User: What is the target, and where is its site?

Advisor: It is a membrane protein from Enterobacteriaceae, possibly just one domain of it. The site lies mostly on beta strands, with a few loop residues. All structures and binding effects here are computed predictions, not laboratory measurements.

User: The target sequence is: MPKRYTDQTYYTGDNGYVLGWVAGYSFSLGSEKFSVTNWNEYEFDRDASYAAGNGGKDGINGAVALWWNATPHLTAGVQYRYADNKLGESFLQDGIIYSIKYLF

The starting nanobody, numbered sequentially like the target, is: QVQLQESGGGLVQAGGSLRLSCAASGSTLGIDATGWYRQAPGKEREFVAGIDFDGSTLYADSVKGRFTISRDNAKNTVYLQMNSLKPEDTAVYYCAVVLPGFGPFPKRFRHFPSYWGQGTQVTVSS

Predicted starting complex, target first:
């Protein structure tokens, strides 16, 4: 990941329009490498049938996370996921999520 | 940085098959998903297929049922099996990788860092 990264997008989704934006920042503490990431999607002007089942005409979905890049093959992270009015997503989609990824 | 190399493109007659490969090398730190995209002359680049780290797949409607994406984790290679090819499939095919933390599957395919392969030409003659 670049030291600093931002991006945004706008597109027509399956159920409405989406404005998305992301940010990332990488840093080191001694020999240890870390990154902080944030992603957001704001969905709006939702189809009426979709909105009725999913809490209204708009909603936001996203996360902020801290990643520890322990080796080139091992990354661990903790994230706070926030989602409102979304698609029958489970309660576990909101709150704290711990992740471990290993890439051979 | 990650380096991506596509291979397997070429000229094929309509109804034929090709298998594209995307080999990843260099730092594979935090690769989350791999996608295939294509760009025909005079058109914008479009999504074709994607595979997430957990094996979940997504296909564009125009290729669903004809194309299959798969991954060989031992070789750090992602494949696109293209069957029942049509002249409309003629394009330069690119692979790209998605870094972690920038959204859930499949939405993350819209927020790519600049980790793209150089492309491989697929030409389907009638």
């Amino acid at each position: 990941m670049p030291k600093r990264y931002t991006d945004q997008t706008y597109y027509t989704g399956d159920n409405g329009y989406v404005l998305g934006w992301v940010a990332g920042y990488s840093f080191s503490l001694g020999s240890e490498k870390f990154s902080v990431t944030n992603w957001n999607e704001y969905e709006f002007d939702r189809d009426a049938s979709y909105a009725a089942g999913n809490g209204g005409k708009d909603g936001i979905n996203g996360a902020v996370a801290l990643w520890w890049n322990a080796t080139p093959h091992l990354t661990a992270g903790v994230q706070y996921r926030y989602a409102d009015n979304k698609l029958g997503e489970s309660f576990l989609q909101d709150g704290i999520i711990y992740s471990i990824k290993y890439l051979f | 940085q990650v380096q991506l190399q596509e291979s397997g493109g070429g000229l094929v007659q309509a109804g034929g098959s090709l298998r594209l490969s995307c080999a990843a090398s260099g730092s594979t730190l935090g690769i989350d998903a791999t996608g295939w995209y294509r760009q025909a002359p005079g058109k914008e680049r479009e999504f074709v297929a994607g595979i997430d780290f957990d094996g979940s797949t997504l296909y564009a409607d125009s290729v669903k049922g004809r194309f299959t994406i798969s991954r060989d984790n031992a070789k750090n290679t992602v494949y696109l099996q293209m069957n029942s090819l049509k002249p409309e499939d003629t394009a330069v095919y690119y692979c790209a990788v998605v870094l972690p933390g920038f959204g859930p599957f499949p939405k993350r395919f819209r927020h790519f860092p600049s980790y793209w392969g150089q492309g491989t030409q697929v030409t389907v003659s009638s």

What is your best estimate for P100L, in the binder's CDR3 loop?

Advisor: The starting design has no reliable pose, so Pro100 has no known contacts. The swap weakens binding, by this estimate. The mutant is equally hard to place, leaving the cause unclear.

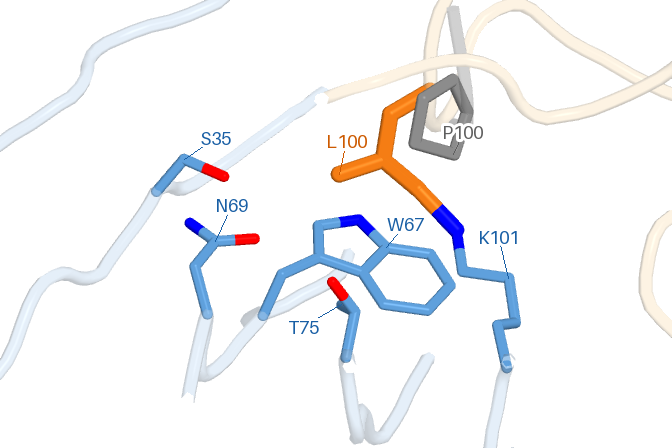
P100L near target Trp67 and Thr75, with the old side chain gray, the new one orange and target residues blue. Here and below, any dashes link polar atoms that lie close in one sampled model; the text goes by what most predictions agree on, which may be fewer bonds.

User: Does G103F, also in CDR3, improve predicted binding?

Advisor: Gly103 has no established partner either. No, predicted binding is worse, and no dependable pose emerges to explain it.

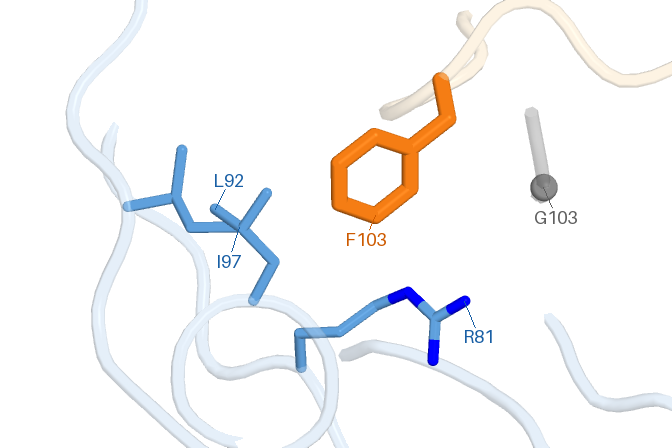
G103F near target Arg81, Leu92 and Ile97, with the old binder overlaid on the new pose.

User: Following G30L in CDR1, with G101R and R110S in CDR3, how does the mutant compare?

Advisor: None of the old residues has known contacts. The mutant is predicted to bind worse and remains unplaced, so no single swap can be blamed.

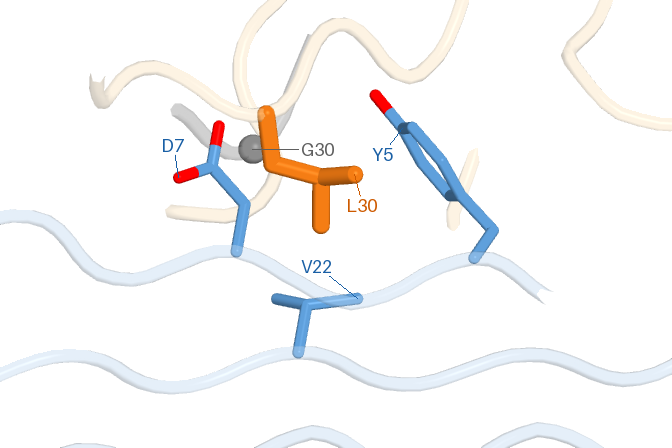
G30L near target Tyr5, Asp7 and Val22, with the old binder overlaid on the new pose.

User: Comment on S114A, in CDR3.

Advisor: Ser114's contacts are likewise unknown. The swap favours binding in the model, and this mutant becomes the running best. A pose now emerges, with Ala114 against target Tyr5. A methyl group may suit that ring better than a hydroxyl does.

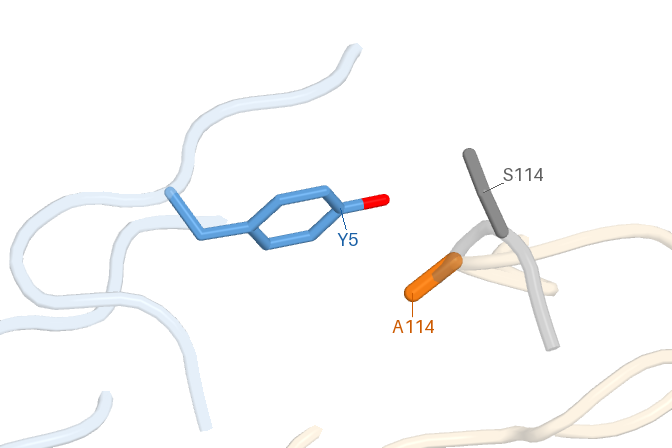
S114A beside target Tyr5.

User: Might the mutant with G101P, G103H and P113R be expected to bind more poorly?

Advisor: In CDR3, Gly101's backbone hydrogen-bonds to target Thr37, Gly103 grazes target Trp39, and Pro113 brushes target Tyr5 and Asp7. Yes, poorer binding is expected. The pose becomes uncertain, perhaps because replacing two glycines and a proline reshapes the loop.

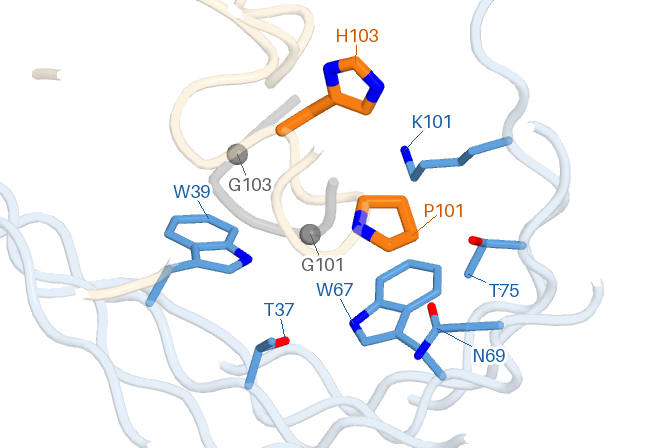
G101P and G103H with target residues including Thr37, Trp39 and Trp67.

User: What does F112Q do?

Advisor: Phe112, in CDR3, rests on target Thr9, Gly20 and Val22. The swap weakens predicted binding, leaving no clear pose. A flexible polar amide probably covers this patch less well than a ring.

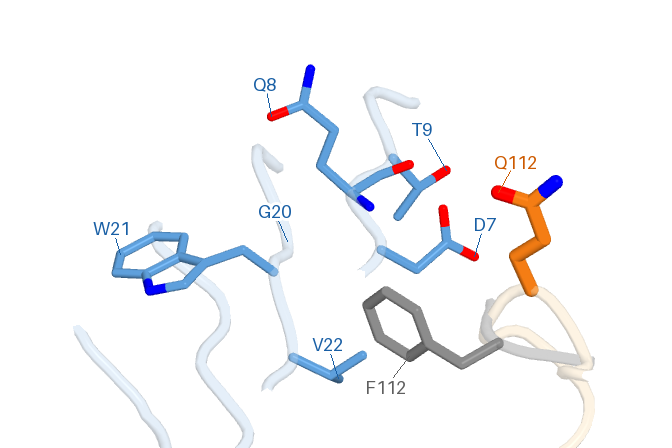
F112Q overlaid on the earlier pose, near target Thr9, Gly20 and Val22.

User: Do G30V, F53W and G101V strengthen, weaken or preserve predicted binding?

Advisor: Gly30 skims target Leu103, Phe53 in CDR2 lies against target Lys101, and Gly101 bonds to target Thr37. The swaps weaken binding, by this estimate. With the pose in doubt, their effects cannot be separated.

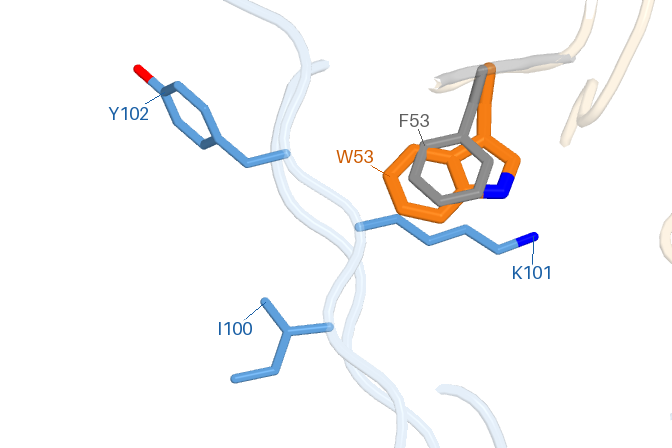
F53W overlaid on the earlier pose, near target Ile100, Lys101 and Tyr102.

User: Does F102Y improve modelled binding?

Advisor: Phe102, in CDR3, nestles among target Tyr5, Val22, Ala23, Gly24 and Thr37. No, the prediction is worse, with no settled pose. The added hydroxyl may be hard to accommodate in this largely nonpolar spot.

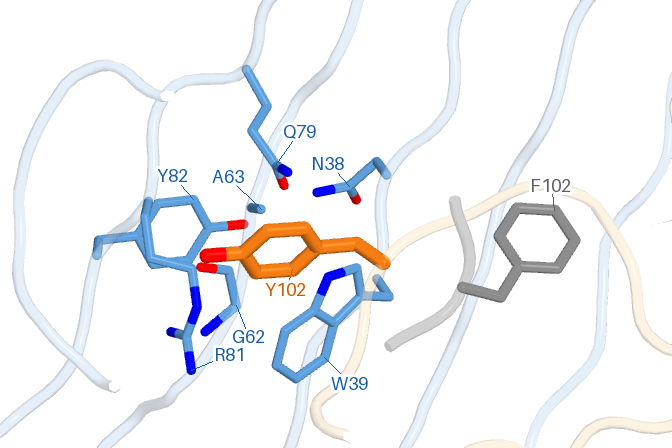
F102Y overlaid on the earlier pose, with target residues including Asn38, Trp39 and Arg81.

User: Following F53D and G103W, how does the binder compare with the running best?

Advisor: Phe53 leans on target Lys101, while Gly103 just reaches target Trp39. Predicted binding is far worse, and the pose is unresolved. Losing the ring over the lysine or crowding the glycine position could each contribute.

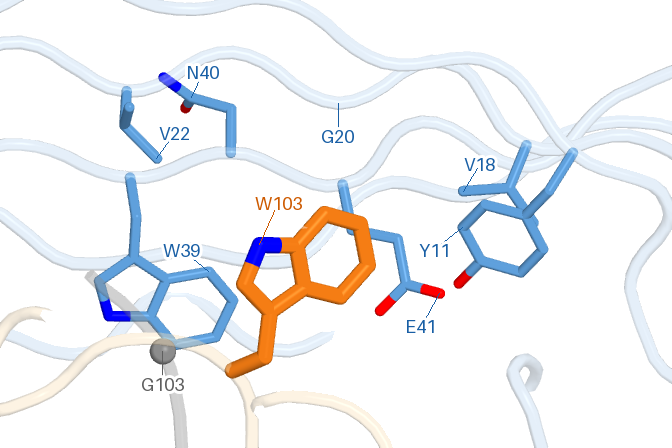
G103W with target residues including Val22, Trp39 and Glu41.

User: Comment on I31E, H111S and F112W.

Advisor: Ile31 in CDR1 contacts target Leu103. His111 in CDR3 touches target Thr9 and Tyr11, hydrogen-bonding to the latter, and Phe112 covers target Thr9, Gly20 and Val22. The combination disfavours binding in the model and leaves no trustworthy pose. Three contacting residues change at once, so the cause is ambiguous.

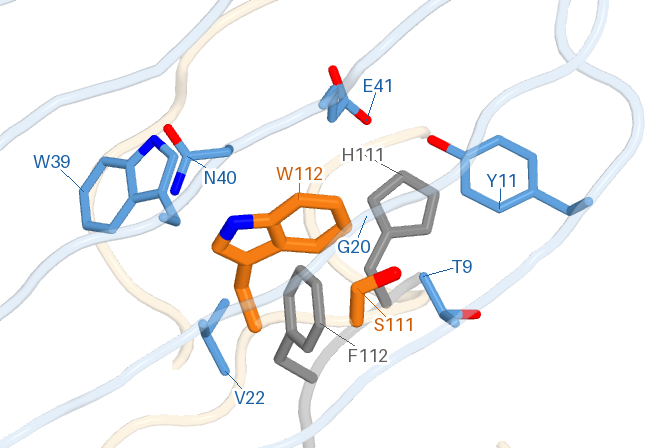
F112W and H111S near target Thr9, Tyr11 and Val22.

User: Might the mutant with F112M alone, replacing that same ring, be predicted to bind more poorly?

Advisor: No; predicted binding is similar, and the running best stays. Met112 trades the ring's packing for a backbone hydrogen bond to target Tyr5. Binder Arg110 replaces His111 against target Tyr11, and binder Leu29 gains target Lys33 and Pro72. These gains may offset the losses.

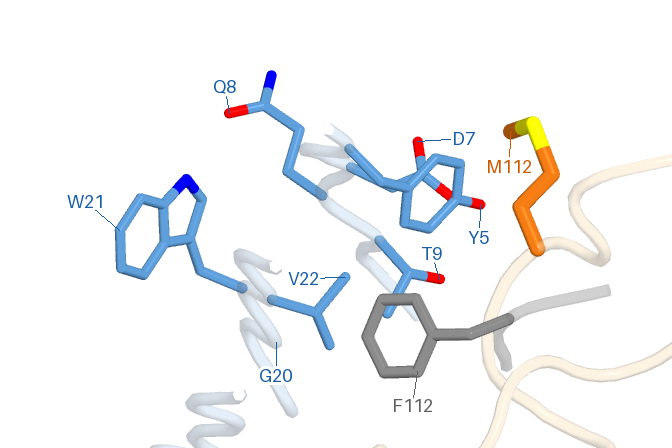
F112M with target residues including Tyr5, Thr9 and Val22.

User: What do F53E, P100W and F112H do?

Advisor: Phe53 contacts target Lys101, Pro100 lightly touches target Met1, Thr37 and Lys101, and Phe112 occupies its patch by target Val22. The swaps weaken predicted binding, and the mutant cannot be placed reliably. Again an acid at 53 brings no evident benefit despite the nearby lysine, though it is never tried alone.

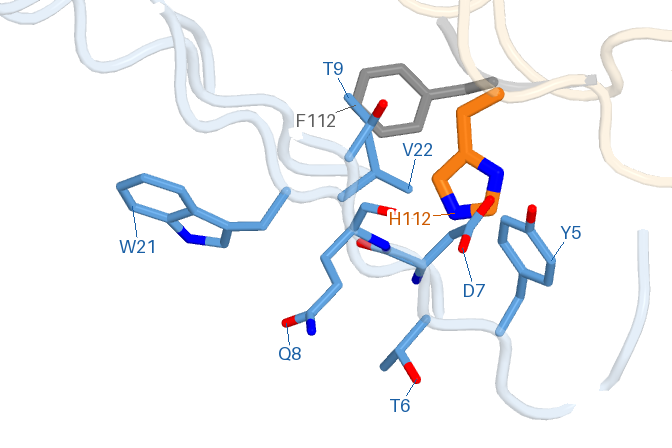
F112H overlaid on the earlier pose, near target Asp7, Thr9 and Val22.

User: What is your estimate for G30Y, F53W and F102M?

Advisor: Gly30 grazes target Leu103, Phe53 meets target Lys101, and Phe102 fills the spot around target Val22 and Thr37. The swaps strengthen binding, by this estimate, and all three join the running best. Tyr30 brushes target Met1, Trp53 keeps the lysine contact, and Met102 fits against target Met1, Val22 and Thr37. Binder His111 gains target Glu41, while Leu99 loses target Met1 and Gly101 loses its hydrogen bond. Flexible methionine may fit well here, but no swap earns individual credit.

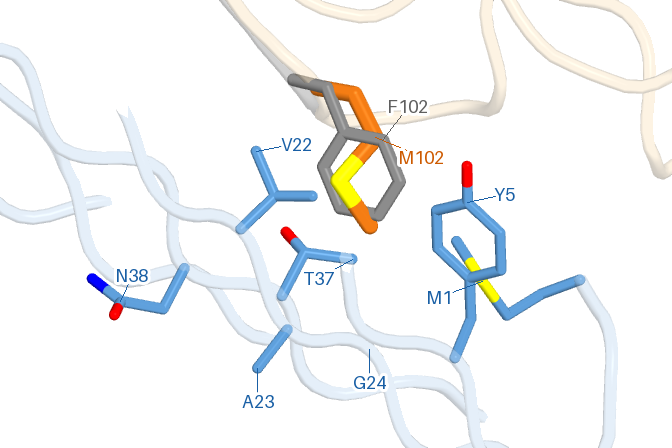
F102M among target residues including Met1, Val22 and Thr37.

User: Do L29I, P104I and R110W improve predicted binding?

Advisor: Leu29 in CDR1 sits on target Pro72, while CDR3's Pro104 and Arg110 sit on target Trp39 and Tyr11, respectively. No, predicted binding is far worse, with no convincing pose. All the replacements are hydrophobic, suggesting that greasiness alone is not enough.

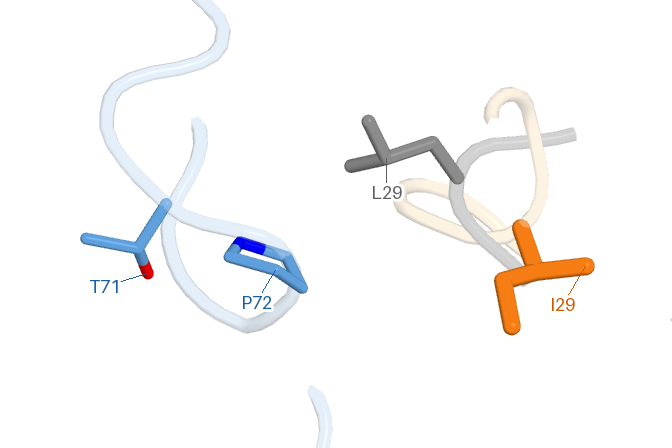
L29I near target Thr71 and Pro72.

User: Following P100L on the current running best, how does computed binding compare?

Advisor: Pro100 now touches target Met1. The mutant is predicted to bind better and becomes the running best. Leu100 reaches target Trp67 and Thr75, and binder Leu29 gains target His73, Leu74 and Thr75. This swap worsens the prediction for the starting design, so leucine probably helps only once other residues position the loop.

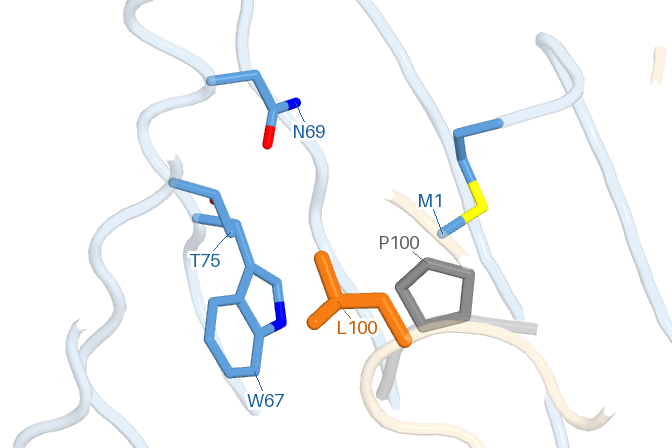
P100L near target Met1, Trp67 and Thr75.

User: Comment on P104G and Y115L.

Advisor: Pro104 lies on target Trp39, and Tyr115 in CDR3 skims target Pro2. The pair strongly disfavours binding in the model, and the pose loses definition. Both mutants lacking Pro104 fare far worse, hinting that its rigid ring matters, although each carries other swaps.

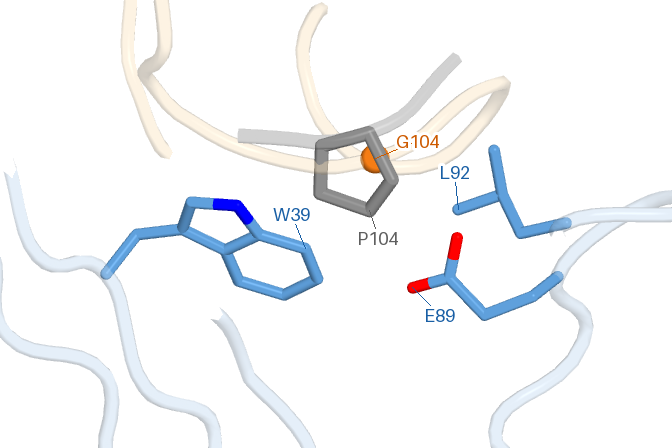
P104G with target Trp39, Glu89 and Leu92.

User: Might the mutant with L58D and F112Y be expected to bind more poorly?

Advisor: Leu58 in CDR2 has no persistent target contact, while Phe112 rests on target Gly20 and Val22. No; the mutant is predicted to bind better, and both swaps are kept. Tyr112 contacts target Thr9, Val22 and Glu41, hydrogen-bonding to the glutamate. Binder Pro104 also gains target Glu41, and Tyr115 settles on target Pro2. Asp58 makes no lasting contact, so tyrosine is the likelier contributor, though it is not isolated.

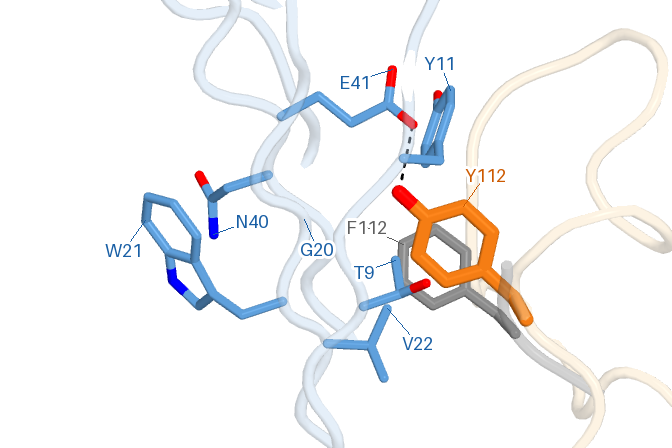
F112Y near target Thr9, Val22 and Glu41.

User: Which design is best overall?

Advisor: That last mutant, carrying G30Y, F53W, L58D, P100L, F102M, F112Y and S114A. It has a confidently modelled interface and far better predicted binding than the start.

Its sequence is: QVQLQESGGGLVQAGGSLRLSCAASGSTLYIDATGWYRQAPGKEREFVAGIDWDGSTDYADSVKGRFTISRDNAKNTVYLQMNSLKPEDTAVYYCAVVLLGMGPFPKRFRHYPAYWGQGTQVTVSS

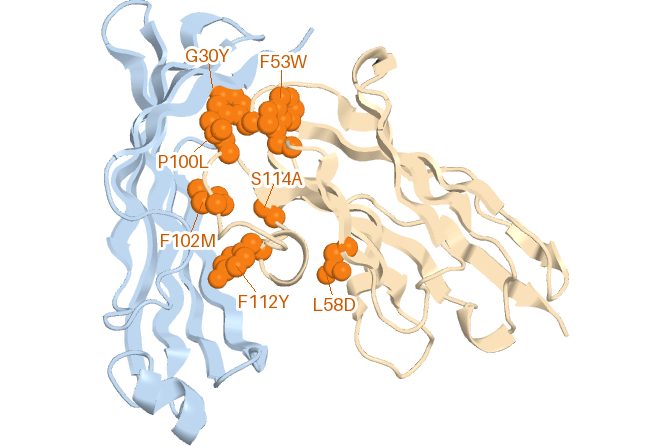
The final complex, with the target pale blue, the binder pale orange and side chains differing from the start as orange spheres.

User: What does this target want from a binder?

Advisor: The predictions favour a largely nonpolar CDR3 across the strands: small Ala114 on target Tyr5, Leu99 by target Met1 and Pro2, Leu100 on target Trp67, Met102 by target Val22, and Pro104 on target Trp39. Binder His111 meets target Thr9 and Tyr11, while Tyr112 combines a packing ring with a hydrogen bond to target Glu41.

They also favour a grip around target Lys101, with aromatic Trp53 against it, a salt bridge from Asp32, and backbone hydrogen bonds from Leu29 and Ile31. Leu29 also covers the target's stretch from Pro72 to Thr75, and Tyr30 hydrogen-bonds to target Asn69.

In the binder, they argue against glutamine at 112, tyrosine at 102 and bulk at 103. More tentatively, since these swaps come only in groups, they discourage acids at 53 and replacing Gly101 or Pro104.